Side-chain edits to a nanobody against a bacterial DUF86 domain-containing protein

The target is a bacterial DUF86 domain-containing protein: MPPDRKDAARLWDMLDSARTILKYTSGYSYENFLADRKTRDAVERNLEIIGEAARCVSEQTRMLHPGIPWKSIIGLRNILTHDYGGISPEIVWSVVEMKLRPLIRELEGMGLEDHPQSK

The starting nanobody, numbered sequentially rather than by an antibody scheme, is: EVQLVESGGGVVQPGRSLRLSCAASGFSLSTGVSHWVRQAPGKGLEWIGYITKSGITKYNPSLKSLVTISRDDSTNTLYLQMNSLRAEDTAIYYCAKYLIYYDSSGNLVLAIYWGKGTLVTVSS

Backbone model:
């Protein structure tokens, strides 16, 4: 099986963007989130980044980590890029509140941080 | 040279137990994450579970009560214990290991190494 040289970078993009969303929404209530368009736009952009990176991760890597909800992550990105009616802030907030920390835990368990991508 | 070799497959009766082995050479199983995966005839690959370098295990929820993954660092061998085998457990069983390393250009790479597999047939 040939190695996929880009999977590590794609997984790092998912992890970094998920952590960025949590940083941006730290201490927020839903009311704060609803009132803050700049933060909502930034969160949605980072969810698109996560979804695009997830879509590009090789099938072999995805199959080895079924605890990550690959189809749901990619599906959300598709809604964010193709749904001209927009996405409900409630759905976006539920992702922030309920889905990102489990995703981060799964990605951290893969061993990516044993080889940091820092200068 | 990185190599994974599964063994312990064969024909077993339903209800019996079987232990599969995966001997690793060219790297240590105590680094990163090691997996067991199976492929039943005519079906796609099904993930069974993994074990981390610290020994934490995770399993496919549909198999969780039937399997146990363990590792012996002194022999560099990964194990899959399977209990209460059923006809639908007939498959080729693979161990897989991904390695994360820097290539010669300084890029972080994820490479997945697979064994050749061992056939388990559950038949009365």
């Amino acid at each position: 099986m040939p190695p996929d040289r880009k999977d590590a970078a794609r997984l790092w993009d998912m992890l970094d963007s998920a952590r960025t969303i949590l940083k941006y929404t730290s201490g927020y209530s839903y009311e704060n989130f609803l009132a803050d368009r700049k933060t909502r736009d930034a969160v949605e952009r980072n969810l698109e980044i996560i979804g695009e990176a997830a879509r590009c991760v090789s099938e072999q890597t995805r199959m080895l980590h079924p605890g990550i909800p690959w189809k749901s992550i990619i599906g959300l990105r598709n809604i964010l890029t193709h749904d001209y009616g927009g996405i409900s802030p409630e759905i976006v907030w539920s992702v922030v509140e309920m889905k990102l920390r489990p995703l981060i835990r799964e990605l951290e368990g893969m061993g990516l941080e044993d080889h940091p991508q820092s200068k | 040279e990185v190599q994974l070799v599964e063994s312990g497959g064969g024909v077993v009766q339903p209800g019996r137990s079987l232990r599969l082995s995966c001997a690793a050479s060219g790297f240590s199983l105590s680094t990163g994450v090691s997996h067991w995966v199976r492929q039943a005839p005519g079906k796609g690959l099904e993930w069974i579970g993994y074990i981390t370098k610290s020994g934490i295990t995770k399993y496919n929820p549909s198999l969780k009560s039937l399997v146990t993954i363990s590792r012996d660092d002194s022999t560099n061998t990964l194990y899959l214990q399977m209990n209460s085998l059923r006809a639908e457990d007939t498959a080729i069983y693979y161990c897989a290991k991904y390695l994360i390393y820097y290539d010669s250009s300084g890029n972080l790479v994820l490479a997945i190494y697979w064994g050749k597999g061992t056939l388990v047939t559950v038949s009365s």

All structures and binding changes described here are computed predictions, not measurements.

The first step, H35Q with Y98H, leaves the nanobody a far weaker predicted binder. Originally, binder His35 in CDR1 rests against target Leu64, while Tyr98 in CDR3 packs against target His65 and Met110, hydrogen-bonding to the former and to the latter's backbone. The variant cannot be placed reliably, and the two edits' effects cannot be separated. The starting sequence remains the working design.

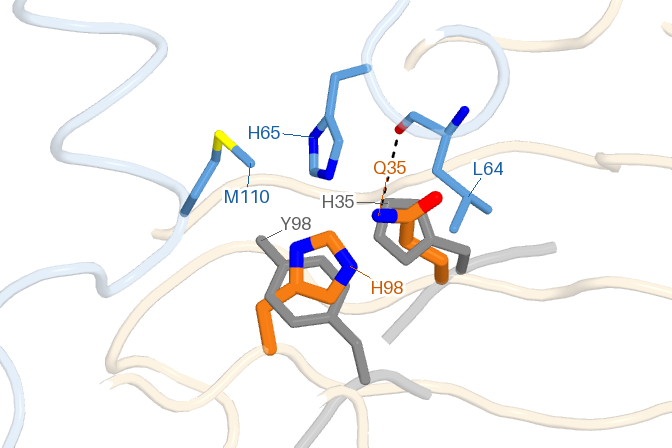
H35Q and Y98H are shown with target Leu64, His65 and Met110, with old side chains gray, new ones orange and target residues blue. Dashes in these pictures mark polar contacts in a single prediction; the discussion ignores those that don't recur across predictions.

When Y98E is introduced, the modelled complex is tighter, and the edit joins the working design. Binder Glu98 gives up target Met110 but keeps the hydrogen bond and packing with target His65, suggesting that a carboxylate suits this imidazole better. Elsewhere, binder Val109 reaches target Pro3, and binder Leu110 gains a backbone hydrogen bond with target Asp4.

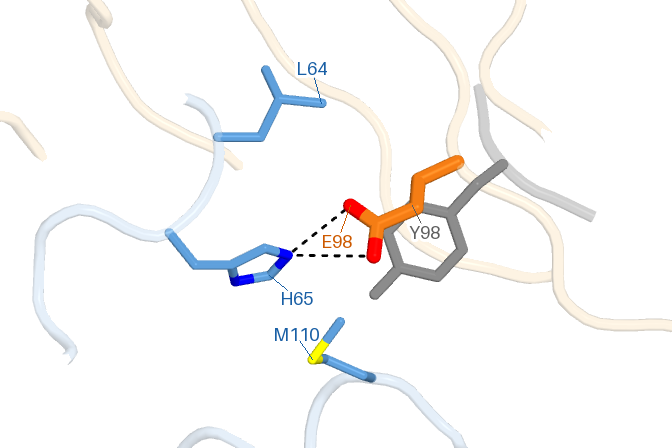
Y98E is shown with target Leu64, His65 and Met110.

The Y50K variant is predicted to bind about as tightly as the working design and is not kept. In CDR2, Tyr50 lies against target His65 and Glu106, hydrogen-bonding to the latter. Lysine instead hydrogen-bonds to His65 and forms a salt bridge with Glu106, apparently an even trade.

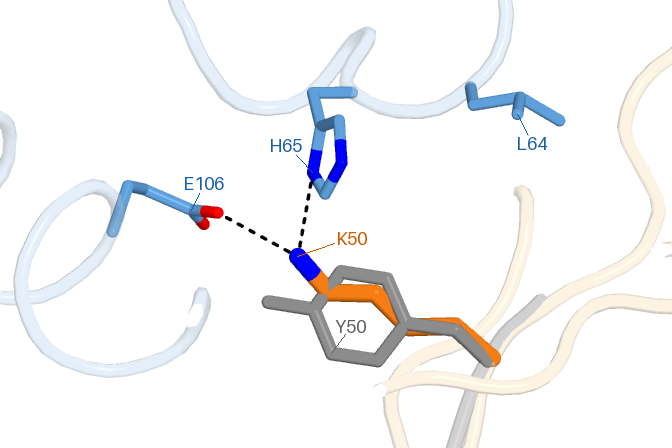
Y50K is shown with target Leu64, His65 and Glu106.

H35Y leaves a much weaker binder in the model and is discarded. Histidine sits against target Leu64, whereas the tyrosine variant finds no dependable placement. The larger ring may not fit the available space.

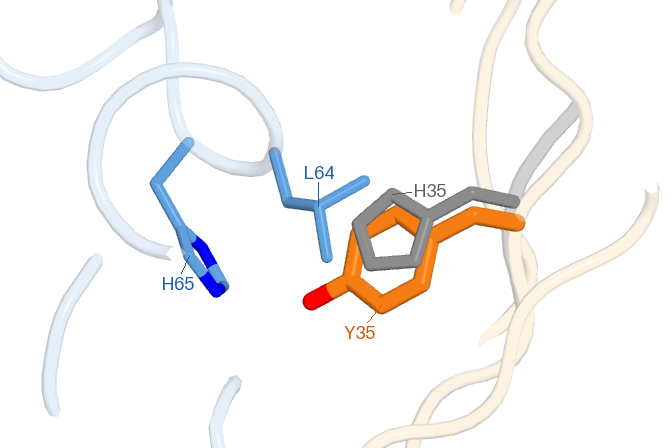
H35Y is shown with target Leu64 and His65.

When H35I and T52L are introduced together, the predicted complex is far weaker, and neither is kept. Beforehand, binder His35 contacts target Leu64 and binder Thr52 only grazes target Gly109. The new arrangement is too uncertain to show which aliphatic replacement does the harm.

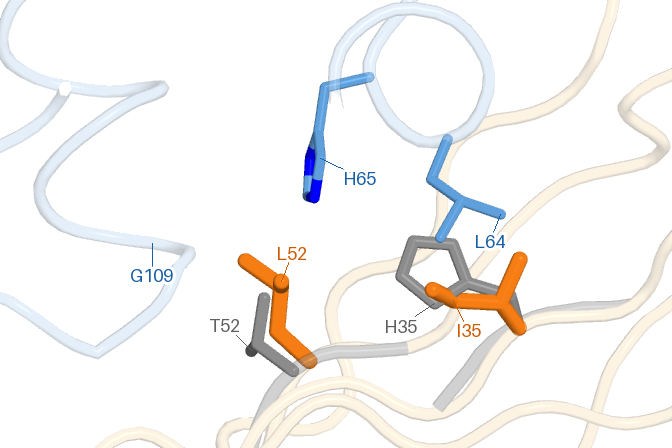
H35I and T52L are shown with target Leu64, His65 and Gly109.

The variant carrying Y102T and L110K is expected to bind far less tightly and is dropped. In CDR3, Tyr102 packs against target His115 and Pro116 and hydrogen-bonds to the target backbone from His115 to Gln117, while binder Leu110 pairs its backbone with that of target Asp4. Threonine may lack the reach, or lysine may bring an unwelcome charge, but no trustworthy structure settles the matter.

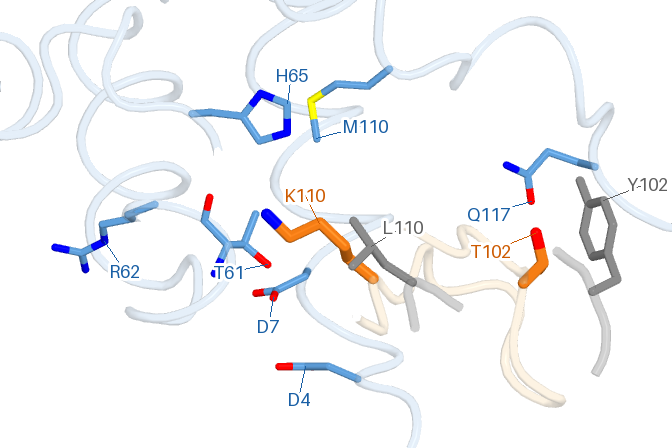
Y102T and L110K, laid onto the earlier design's pose, are shown with target Asp4, Asp7, Thr61, Arg62, His65, Met110 and Gln117.

L110W makes the nanobody a weaker predicted binder, so leucine stays. Tryptophan spreads across target Asp7, Ala8, Leu11, Met110 and Leu112, but the backbone bond to target Asp4 disappears, and binder Val37 leaves target Met63. The bulky indole may win its packing by shifting the rest of the interface.

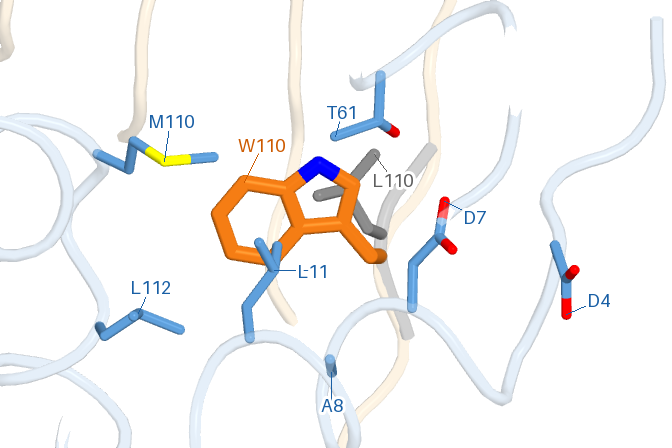
L110W is shown with target Asp4, Asp7, Ala8, Leu11, Thr61, Met110 and Leu112.

When E98D and Y102R are introduced, the computed complex is about as tight, and the working design stands. The shorter acid still hydrogen-bonds to target His65, though it no longer packs there. Arginine keeps the hydrogen bond to the backbone of target His115 and lies along His115 and Gln117. New packing by binder Val33 and His35 against target His65, and by binder Leu110 against target Ala8, may offset the losses.

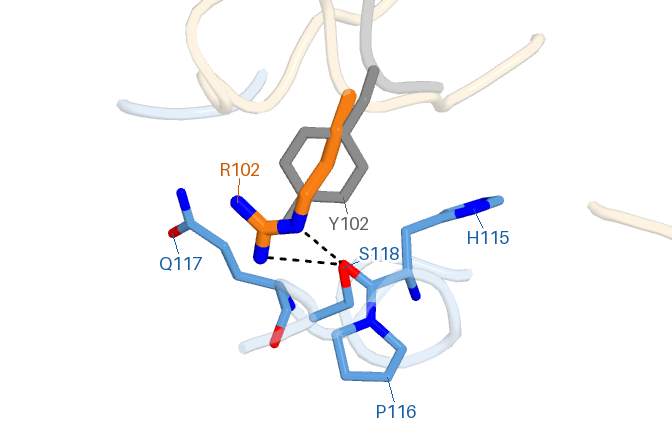
Y102R is shown with target His115, Pro116, Gln117 and Ser118.

The variant with Y102L and I112L binds far less tightly in the model and is rejected. Binder Leu102 still touches target His115, but its side chain cannot hydrogen-bond to the target backbone. Binder Leu112 meets target Gln60 and Leu64, as isoleucine does. The missing hydrogen bonds are a plausible cause, though the altered branching at position 112 may also count.

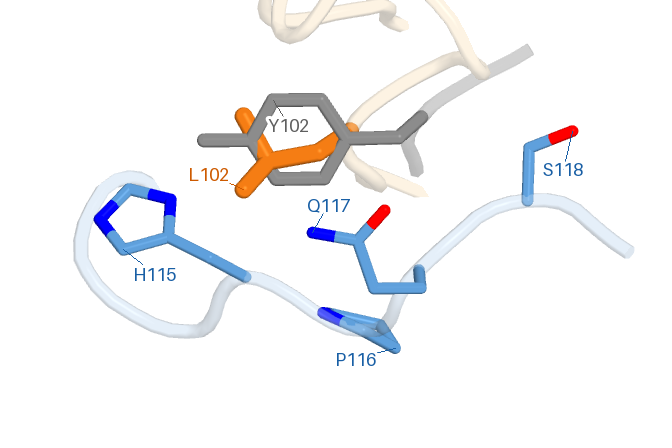
Y102L is shown with target His115, Pro116, Gln117 and Ser118.

A111E leaves a roughly equal predicted binder and is not adopted. This CDR3 position trades packing against target Pro3 for a salt bridge with target Arg5. Among other shifts, binder Tyr102 loses its bond to the backbone of target Pro116 and binder Leu108 leaves target His115, which may cancel the benefit.

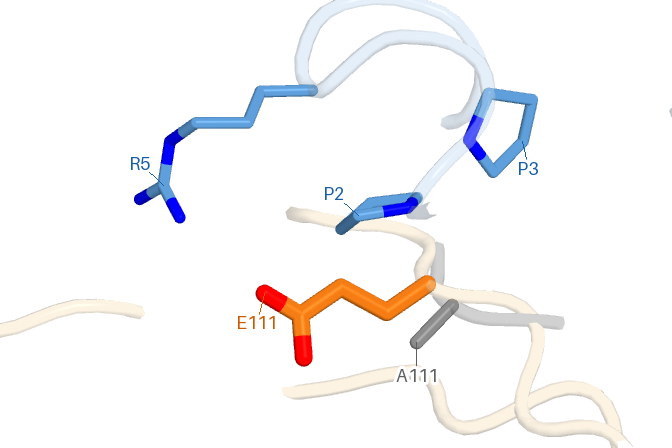
A111E is shown with target Pro2, Pro3 and Arg5.

When V109S is introduced, the predicted complex is tighter, and serine is carried forward alongside Glu98. In CDR3, valine touches target Pro3 and Arg5; serine keeps only Arg5, and binder Ala111 also lets go of Pro3. These contacts do not explain the gain, although a small polar residue may sit more comfortably beside arginine.

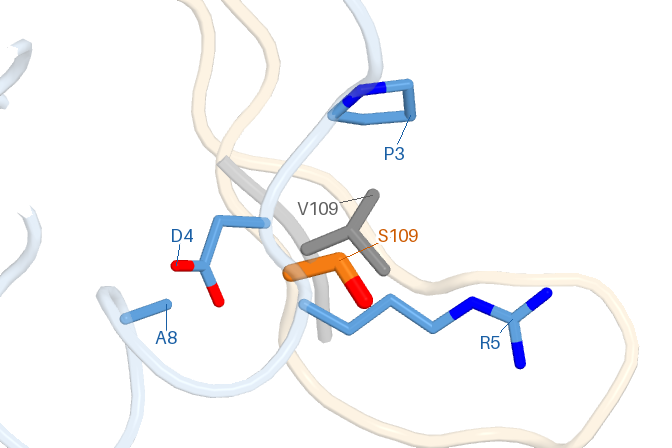
V109S is shown with target Pro3, Asp4, Arg5 and Ala8.

The variant combining Y50F and E98A is predicted to bind far less tightly than this new working design and is set aside. It lacks both the hydroxyl that bonds to target Glu106 and the carboxylate that bonds to target His65, and no convincing bound arrangement emerges. At least one of these polar groups probably matters.

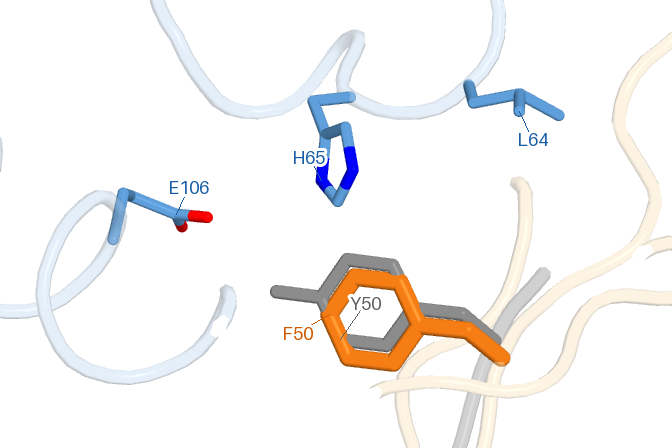
Y50F is shown with target Leu64, His65 and Glu106.

L108K with I112L leaves a far weaker modelled binder, and both are dropped. Binder position 108 exchanges nonpolar contact with target Ala8 for a hydrogen bond to the backbone of target Leu112, while binder Ile100 loses target Met110. Binder Leu112 again keeps isoleucine's partners. I112L now features in two large losses, which makes it suspect without isolating it.

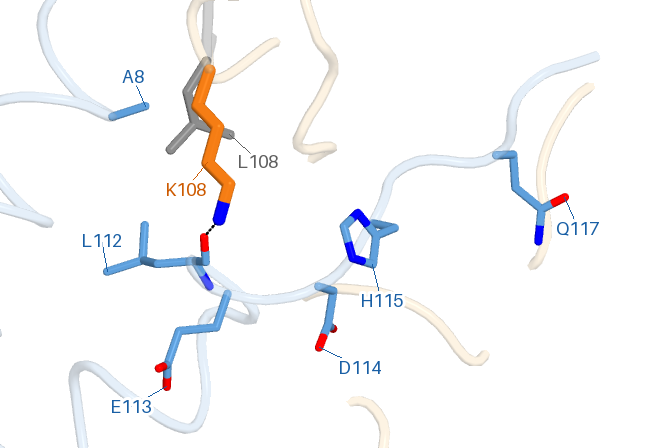
L108K is shown with target Ala8, Leu112, Glu113, Asp114, His115 and Gln117.

When H35M is introduced, the computed complex is much weaker, so histidine stays. Methionine might seem a natural partner for target Leu64, yet the variant has no well-defined position on the target. A flexible chain apparently cannot stand in for the compact, polar ring.

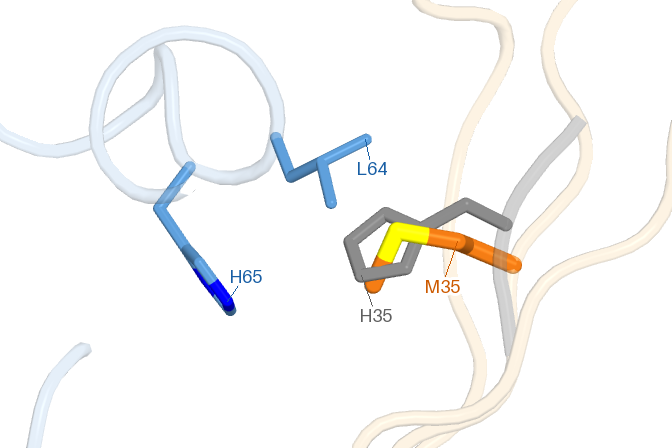
H35M is shown with target Leu64 and His65.

The variant with H35I alone is expected to bind far less tightly and is discarded. Isoleucine still touches target Leu64, as binder Glu98 and Trp114 now do. However, binder Tyr50 stops packing against target His65 and Glu106, and binder Ile100 leaves target Met110. Binder His35 may therefore help hold the surrounding contacts in register.

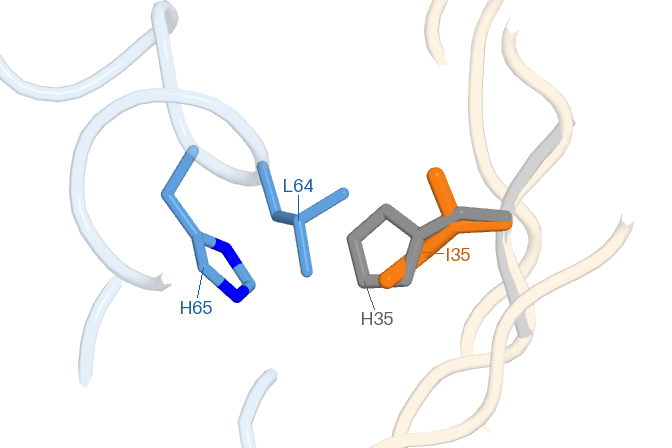
H35I is shown with target Leu64 and His65.

T52A leaves a weaker predicted binder and is not kept. Threonine merely brushes target Gly109, and alanine makes no lasting contact. Binder Tyr50 also loses its hold on target Glu106, and binder Ile100 on target Met110, suggesting that position 52 helps seat CDR2 and its neighbours.

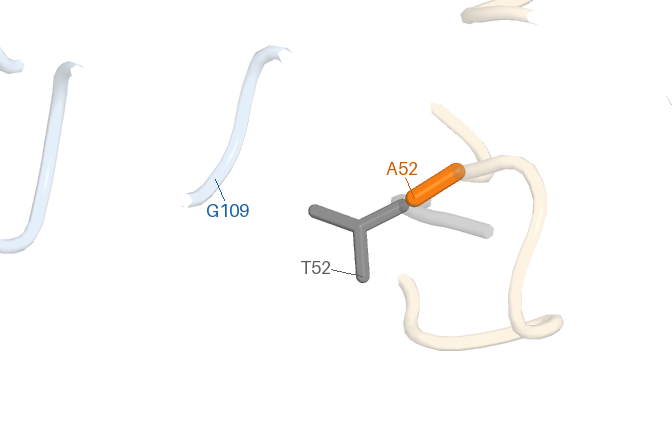
T52A is shown with target Gly109.

When T52N and S54D are introduced, the modelled complex is tighter, and both enter the working design. Binder Asn52 settles against target Gly109, and binder Asp54 lightly touches it, where serine had no consistent contact. Between them, binder Lys53 gains packing and a backbone-to-backbone hydrogen bond with the same glycine, while binder Val33 reaches target His65. CDR2 seems to fit more closely, though neither edit can be credited alone.

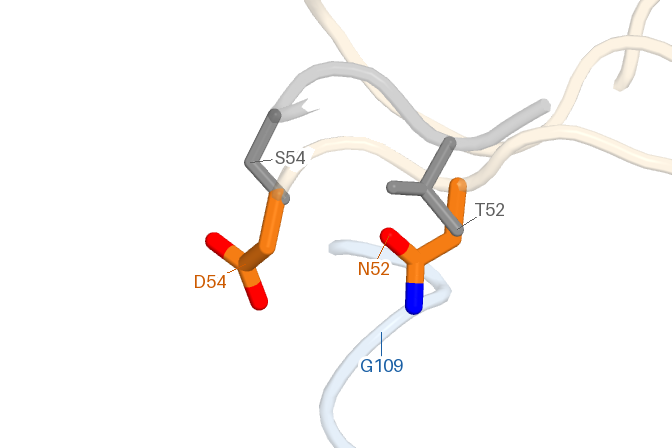
T52N and S54D are shown with target Gly109.

The Y113L variant is predicted to bind about as tightly as the working design and is not adopted. Neither side chain at this CDR3 position stays in contact with the target, which probably explains the indifference.

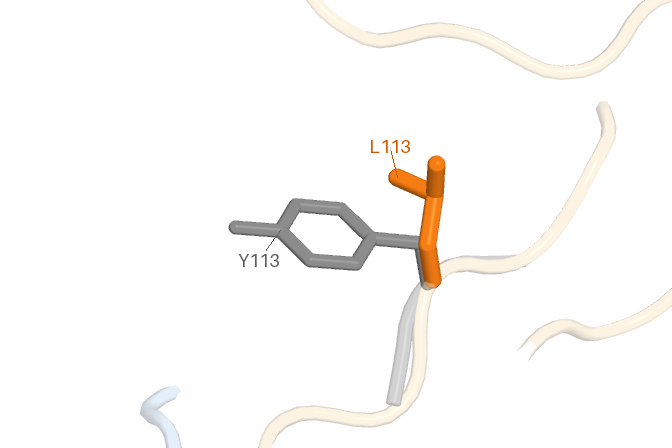
Y113L is shown with no target residue close enough to draw.

The best design carries T52N, S54D, Y98E and V109S, and is predicted to bind far more tightly than the start, with a confidently modelled interface. Its sequence is: EVQLVESGGGVVQPGRSLRLSCAASGFSLSTGVSHWVRQAPGKGLEWIGYINKDGITKYNPSLKSLVTISRDDSTNTLYLQMNSLRAEDTAIYYCAKELIYYDSSGNLSLAIYWGKGTLVTVSS

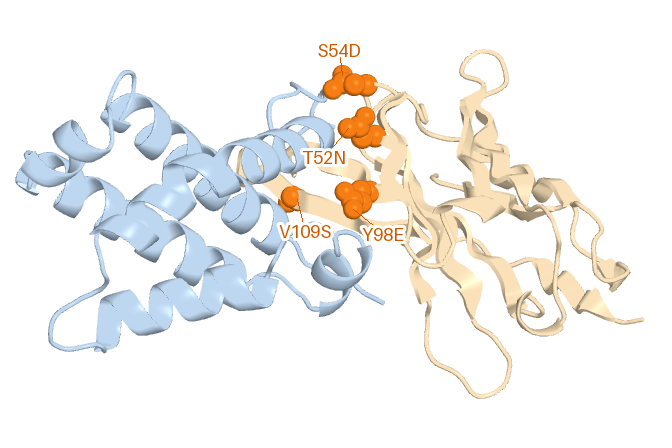
The final complex is shown with the target pale blue, the binder pale orange and the side chains that differ from the start as orange spheres.

The predictions favor a binder centred on target Met63, Leu64, His65 and Pro66, which the binder's Leu45, Trp47, Ile112 and Trp114 surround with nonpolar packing. Here they favor histidine at binder position 35 and a hydrogen-bonding partner for target His65 at 98, with glutamate preferred to tyrosine. Target Glu106 pairs with binder Lys58 and accepts tyrosine or lysine at binder position 50. Around target Gly109, the binder's Asn52 and Asp54 are favored as a pair. In CDR3, serine is preferred to valine at 109, beside target Arg5, and position 102 appears to suit a long side chain able to donate hydrogen bonds, although its tyrosine only packs against target Pro116 in the final model.

The predictions most clearly disfavor replacing binder His35, followed by alanine at 52 and tryptophan at 110. Removing the polar groups at binder positions 50 and 98 together is also very costly. Threonine or leucine at 102, lysine at 108 or 110, and leucine at 112 warrant caution, though the evidence against them comes only from paired edits.